Biochemist: The target is a low molecular weight phosphatase family protein from Micrococcales.

Target sequence: MSRDLHLNVLVVCTGNICRSPAAERLLEAEIGPGADVSVASAGTRAVVGAPITAHMATLMDFAGLPTEGFAARQVTAGMLREAGLVLTMTREHRADVVNLHPPAVRRTFTLRELARLTAAVDLADLPEATPAERLSALIPLAAARRRSLADVTADDIEDPYGGTFSQYEATFDQLRTRARVIAGAAAPSQWRGLHAMGGLAGRSPTPGGRPQG

Starting binder sequence: PQILKPKNFTLIFDEEKRTVIVIFADGETKLVEFDGDVYTVFYDGGKYKASYNKKTGEISYSEGFPDFAKTMAIEKIQYVIRFREELKAANQ

Structural biologist: The structures and outcomes here are all computed, so each verdict comes from a prediction and not from a measurement.

Biochemist: The first round is T71E, in the binder's first helix. What happens?

Structural biologist: It is predicted to improve binding. Thr71 only rests against the target's Arg176. Glu71 keeps that packing and adds salt bridges to the target's Arg176 and Arg180, so the gain probably comes from bringing a negative charge to a positive patch. This design becomes the parent, the one that further edits are made on and compared with.

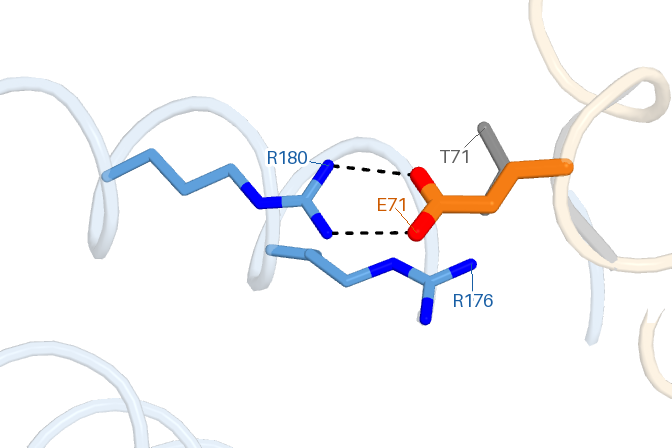
T71E beside the target's Arg176 and Arg180, with the old side chain in gray, the new one in orange and target residues in blue. Here and below, any dashes link polar atoms that lie close in one sampled model; the text goes by what most predictions agree on, which may be fewer bonds.

Biochemist: What about D26N, in a binder loop?

Structural biologist: By the model, that variant is far less likely to bind. In the parent, Asp26 lies against the target's His55 and hydrogen bonds to it. Asparagine is a similar size but uncharged, with a donor group replacing an acceptor, which might upset that pairing. The variant has no reliable placement on the target, though, so the cause is uncertain. We keep Asp26.

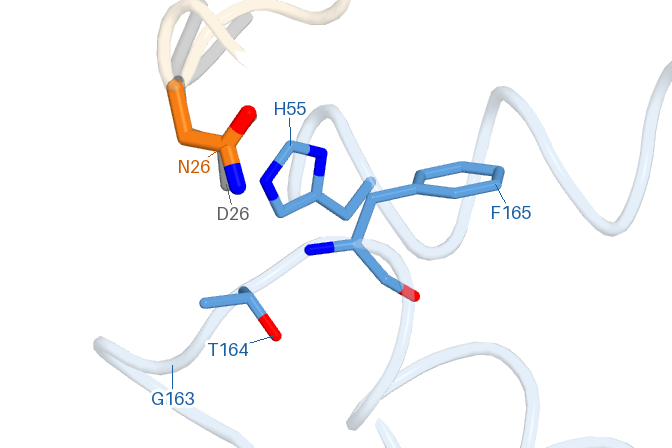
D26N laid onto the parent's pose, with the target's His55, Gly163, Thr164 and Phe165.

Biochemist: Back in the helix, how does K76I fare?

Structural biologist: The edit is predicted to be helpful. Lys76 packs against the target's Phe62 and forms a salt bridge with its Glu169. Ile76 gives up the bridge but stays on Phe62, and the binder's Lys30 now meets the target's Phe165. A compact hydrophobic side chain seems to suit the aromatic ring well enough to outweigh the lost charge pair. The new parent carries T71E and K76I.

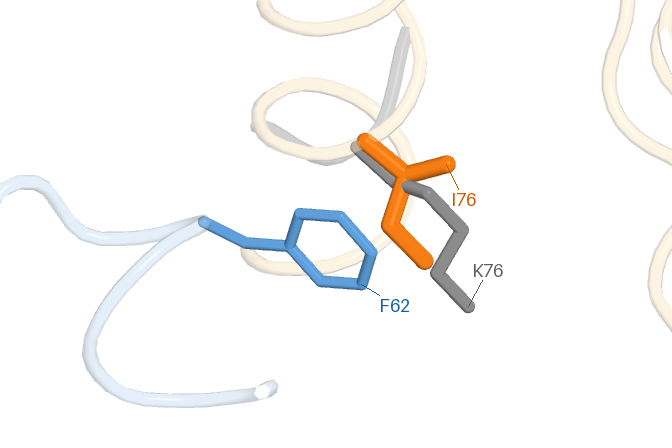
K76I and the target's Phe62, with the old binder laid onto the new pose.

Biochemist: And V22R, in the binder's third strand?

Structural biologist: It is predicted to impair binding severely. Val22 only grazes the target's Phe62, and the model cannot settle on a complex with Arg22. A long, charged side chain may crowd that hydrophobic area or disturb the binder's own packing, but the contacts don't tell us which. Valine stays.

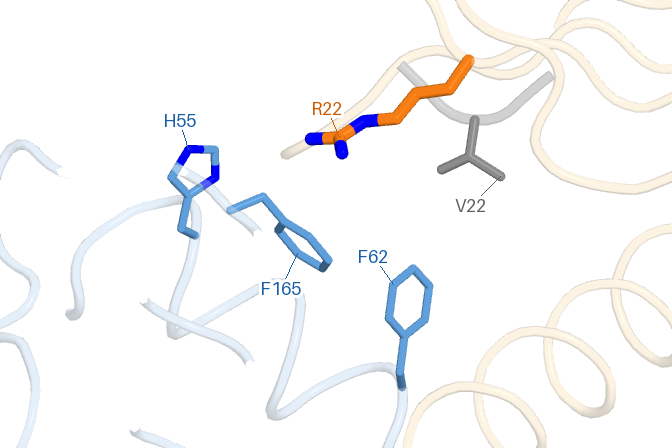
V22R laid onto the parent's pose, near the target's His55, Phe62 and Phe165.

Biochemist: What does the loop edit A25Q do?

Structural biologist: Predicted binding is about the same. Ala25 hardly reaches the target's Ala54 and His55, while Gln25 rests against Ala54. The binder's Phe24 gains contact with His55, but its Asn8 loses contact with Ala54. That looks like an even trade, and the parent is unchanged.

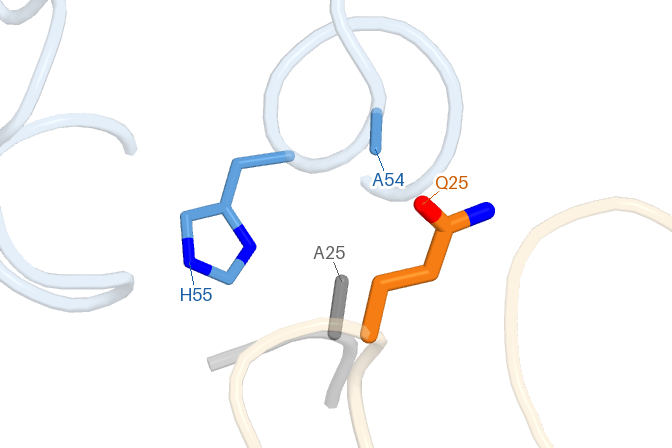
A25Q next to the target's Ala54 and His55.

Biochemist: How about M72H, in the first helix?

Structural biologist: The model makes this variant much less likely to bind. Met72 nestles among the target's Leu59, Phe62, Glu169 and Phe172. His72 loses Phe62 while keeping the others, and forms hydrogen bonds to the target's Arg176 and the backbone of Glu169. My inference is that this largely hydrophobic pocket needs a flexible, nonpolar filling, and that new hydrogen bonds are a poor substitute. Met72 remains.

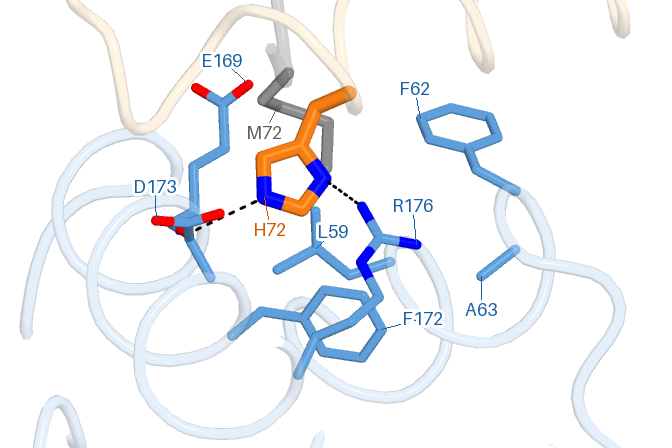
M72H among the target's Leu59, Phe62, Ala63, Glu169, Phe172, Asp173 and Arg176.

Biochemist: E28R reverses a charge in the binder's fourth strand. What is the result?

Structural biologist: It is predicted to be harmless, with no real gain either. Glu28 hydrogen bonds to the target's Ser166 and the backbone of Phe165. Arg28 drops those bonds and leans on the target's Thr164. Either they contribute little or the new packing makes up for them. The parent keeps Glu28.

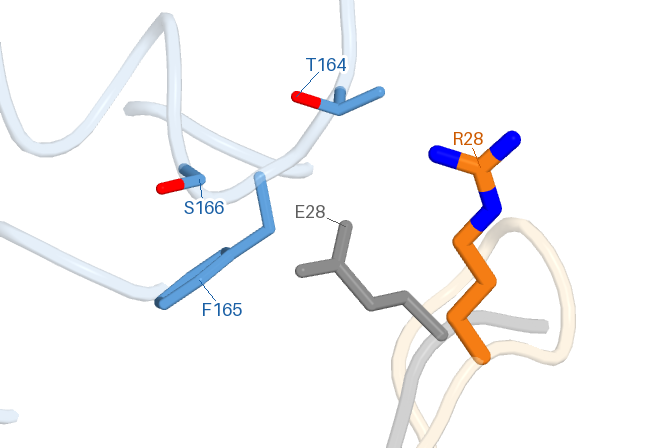
E28R with the target's Thr164, Phe165 and Ser166.

Biochemist: What happens with M72R?

Structural biologist: A large loss of binding is predicted. No trustworthy complex emerges, so I can't say what replaces methionine's contacts. Arginine is long and flexible too, but it would bring a positive charge to the pocket lined by the target's Leu59, Phe62 and Phe172, close to Arg176. That is probably costly even with the target's Glu169 nearby. The edit is dropped.

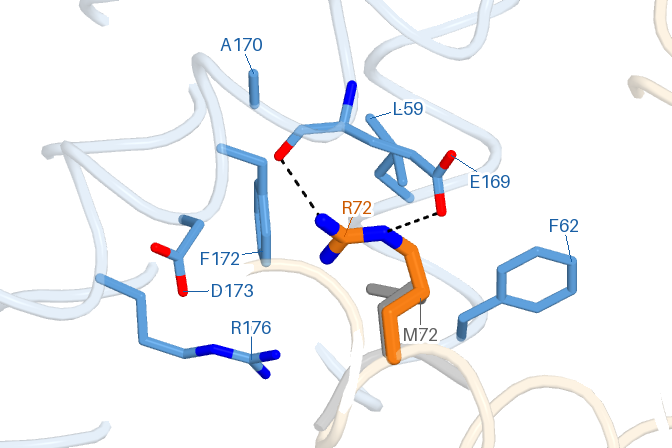
M72R with the target's Leu59, Phe62, Glu169, Ala170, Phe172, Asp173 and Arg176.

Biochemist: And M72A, at the same position?

Structural biologist: This is predicted to be very harmful, and the binder's placement is again uncertain. Alanine is nonpolar, but presumably too short to reach the target's Leu59, Phe62 and Phe172 as methionine does. Together with histidine and arginine, it suggests that the pocket needs both hydrophobic character and enough length to fill it. We stay with Met72.

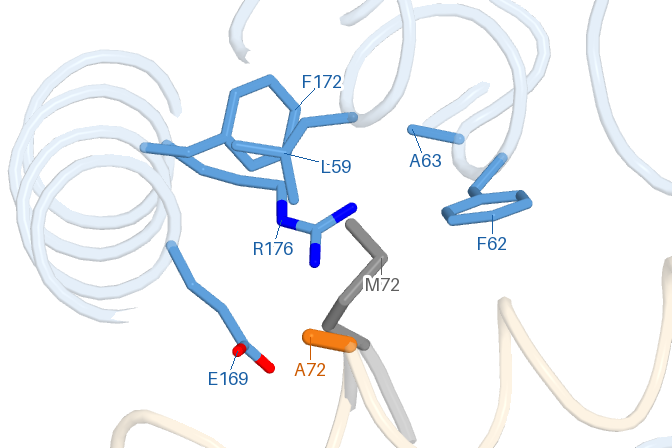
M72A laid onto the parent's pose, with the target's Leu59, Phe62, Ala63, Glu169, Phe172 and Arg176.

Biochemist: Returning to the loop, what does D26W give?

Structural biologist: The variant is about as likely to bind as the parent, by the model. Trp26 loses aspartate's hydrogen bond to the target's His55 but spreads across Ala54, His55, Thr58 and Phe165. The binder's Phe68 also picks up the target's Ser166. Broad packing apparently can replace the polar contact, so a negative charge is not essential here. With nothing gained overall, Asp26 stays.

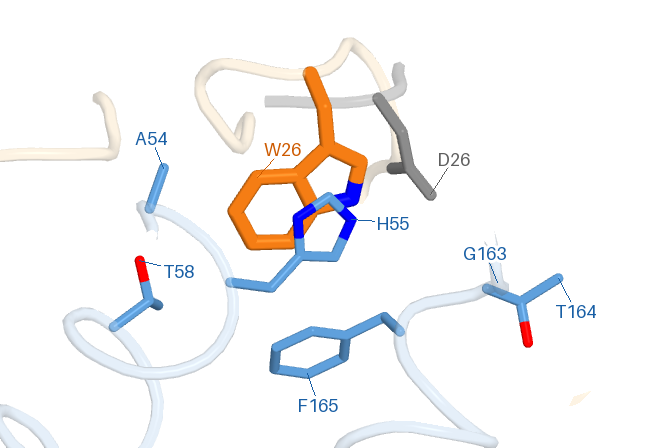
D26W with the target's Ala54, His55, Thr58, Gly163, Thr164 and Phe165.

Biochemist: Next is E75Y, in the first helix. How does it compare?

Structural biologist: It is predicted to impair binding. In the parent, Glu75 touches the target's Ala63 and forms salt bridges with its Arg176 and Arg203. Tyr75 keeps Ala63 and adds the target's Phe62, but loses the bridges. Beside these arginines, charge pairing seems worth more than extra aromatic contact, so we keep Glu75.

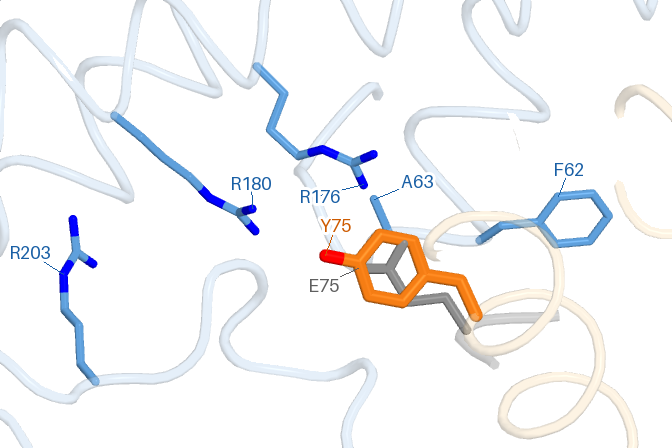
E75Y with the target's Phe62, Ala63, Arg176, Arg180 and Arg203.

Biochemist: What about I76F, one residue along?

Structural biologist: Binding becomes far less likely, by the model. Phe76 packs against the target's Phe62 as isoleucine does, but its neighbors suffer. The binder's Met72 loses the target's Leu59 and Phe62, and its Glu75 loses the target's Ala63. A new salt bridge from the binder's Lys30 to the target's Glu169 does not compensate. The bulky ring probably keeps the helix from seating properly. Ile76 is retained.

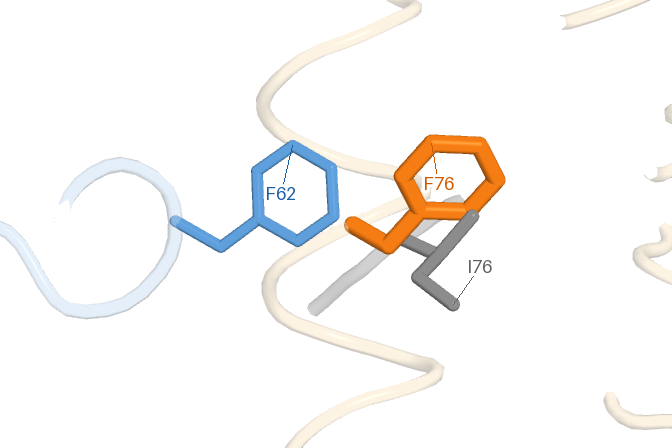
I76F beside the target's Phe62.

Biochemist: And E75P?

Structural biologist: The prediction is that it badly impairs binding. Pro75 touches the target's Phe62 but gives up Ala63 and the arginine salt bridges. Farther away, the binder's Asp26 loses its hydrogen bond to the target's His55, while its Glu28 bonds to the target's Ser166 backbone and its Lys30 pairs with the target's Glu169. Like tyrosine, proline removes the charge. It also tends to distort helices, which may explain the larger loss. The parent stands.

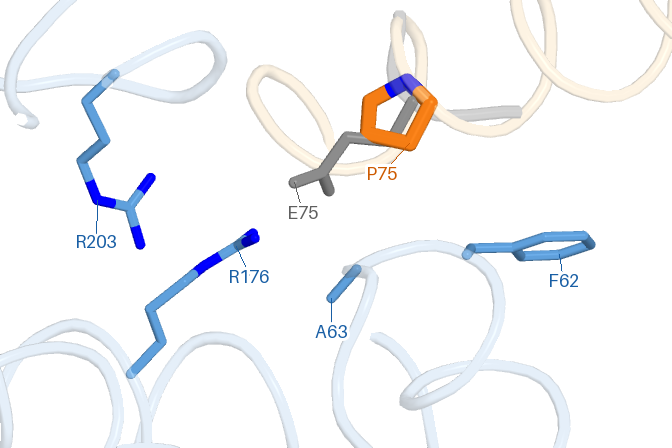
E75P with the target's Phe62, Ala63, Arg176 and Arg203.

Biochemist: How does D26A turn out?

Structural biologist: That edit is predicted to be harmful. Ala26 scarcely reaches the target's His55 and cannot make aspartate's hydrogen bond. Other contacts go too: the binder's Asn8 leaves the target's Ala54, and its Glu28 and Lys30 lose their hold on the target's Phe165. This position seems to need either aspartate's polar contact or tryptophan's broad packing, and alanine offers neither. Why asparagine fares worse still is unexplained. Asp26 is kept.

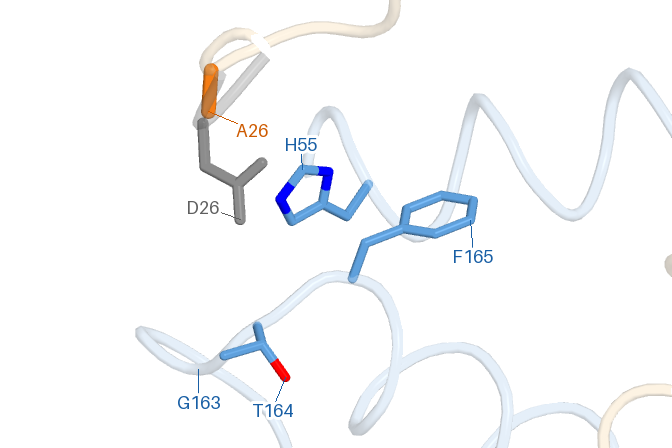
D26A with the target's His55, Gly163, Thr164 and Phe165.

Biochemist: What comes of A25L, next door?

Structural biologist: It is predicted to be neutral. Like alanine, Leu25 only brushes the target's Ala54 and His55. The binder's Glu28 trades its hydrogen bond to the target's Phe165 backbone for one to the Ser166 backbone, and its Lys30 gains a salt bridge to the target's Glu169. Since glutamine also makes little difference, position 25 looks like a tolerant spot on the rim. Ala25 stays.

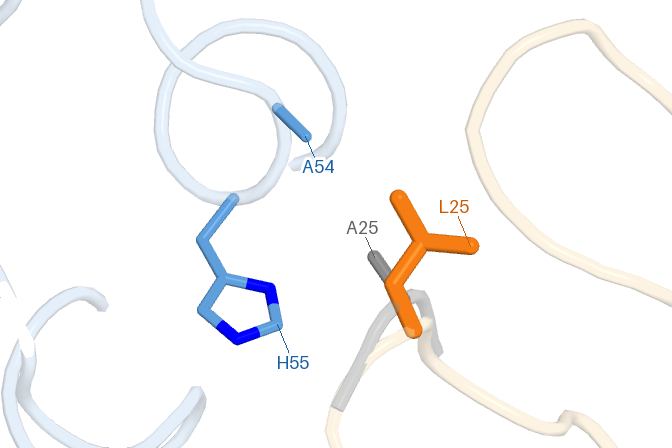
A25L next to the target's Ala54 and His55.

Biochemist: And F9H, in a loop near the binder's N terminus?

Structural biologist: By the model, this variant is more likely to bind. Phe9 lies against the target's Thr58 and Phe62. His9 keeps both, reaches the target's Asp61 and hydrogen bonds to Thr58. The backbone of the binder's Asn8 also bonds to Thr58, and its Phe24 gains contact with the target's His55. Histidine probably suits this partly polar surface because it adds hydrogen bonding while retaining a flat ring. The edit is carried forward.

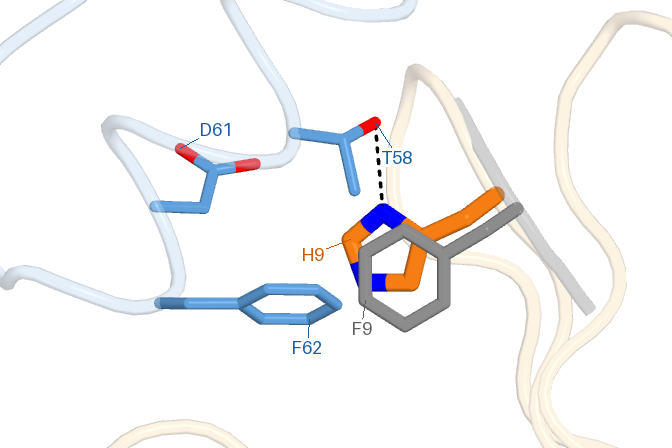
F9H with the target's Thr58, Asp61 and Phe62.

Biochemist: Which design is best overall?

Structural biologist: The one combining T71E, K76I and F9H. It is predicted to bind far better than the starting design, and its modelled interface is confident.

Final binder sequence: PQILKPKNHTLIFDEEKRTVIVIFADGETKLVEFDGDVYTVFYDGGKYKASYNKKTGEISYSEGFPDFAKEMAIEIIQYVIRFREELKAANQ

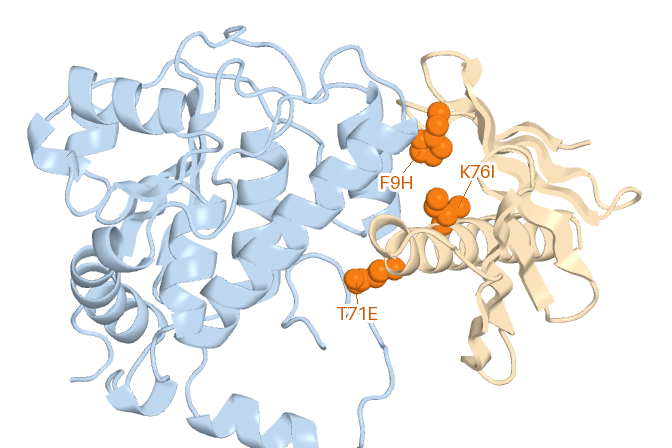
The whole final complex, with the target in pale blue, the binder in pale orange and the side chains that differ from the start as orange spheres.

Biochemist: So what does this target want from a binder?

Structural biologist: The predictions favor a snug hydrophobic center around the target's Phe62. The binder's Met72 fills the pocket that Phe62 forms with Leu59 and Phe172, and a compact isoleucine suits binder position 76. The binder's Phe24 and Tyr79 also cover Phe62, while its Tyr43 and Phe68 meet the target's Glu169, although no round tests those residues.

Around that center, the predictions favor glutamates at binder positions 71 and 75, facing the target's Arg176 and neighboring arginines, and histidine at 9, against the target's Thr58. Position 26 does about equally well with aspartate or tryptophan beside the target's His55. Positions 25 and 28 tolerate the edits tried.

They argue against polar, charged or very short side chains at binder position 72, a bulky ring at 76, losing the acid at 75, especially to proline, arginine at 22, and asparagine or alanine at 26.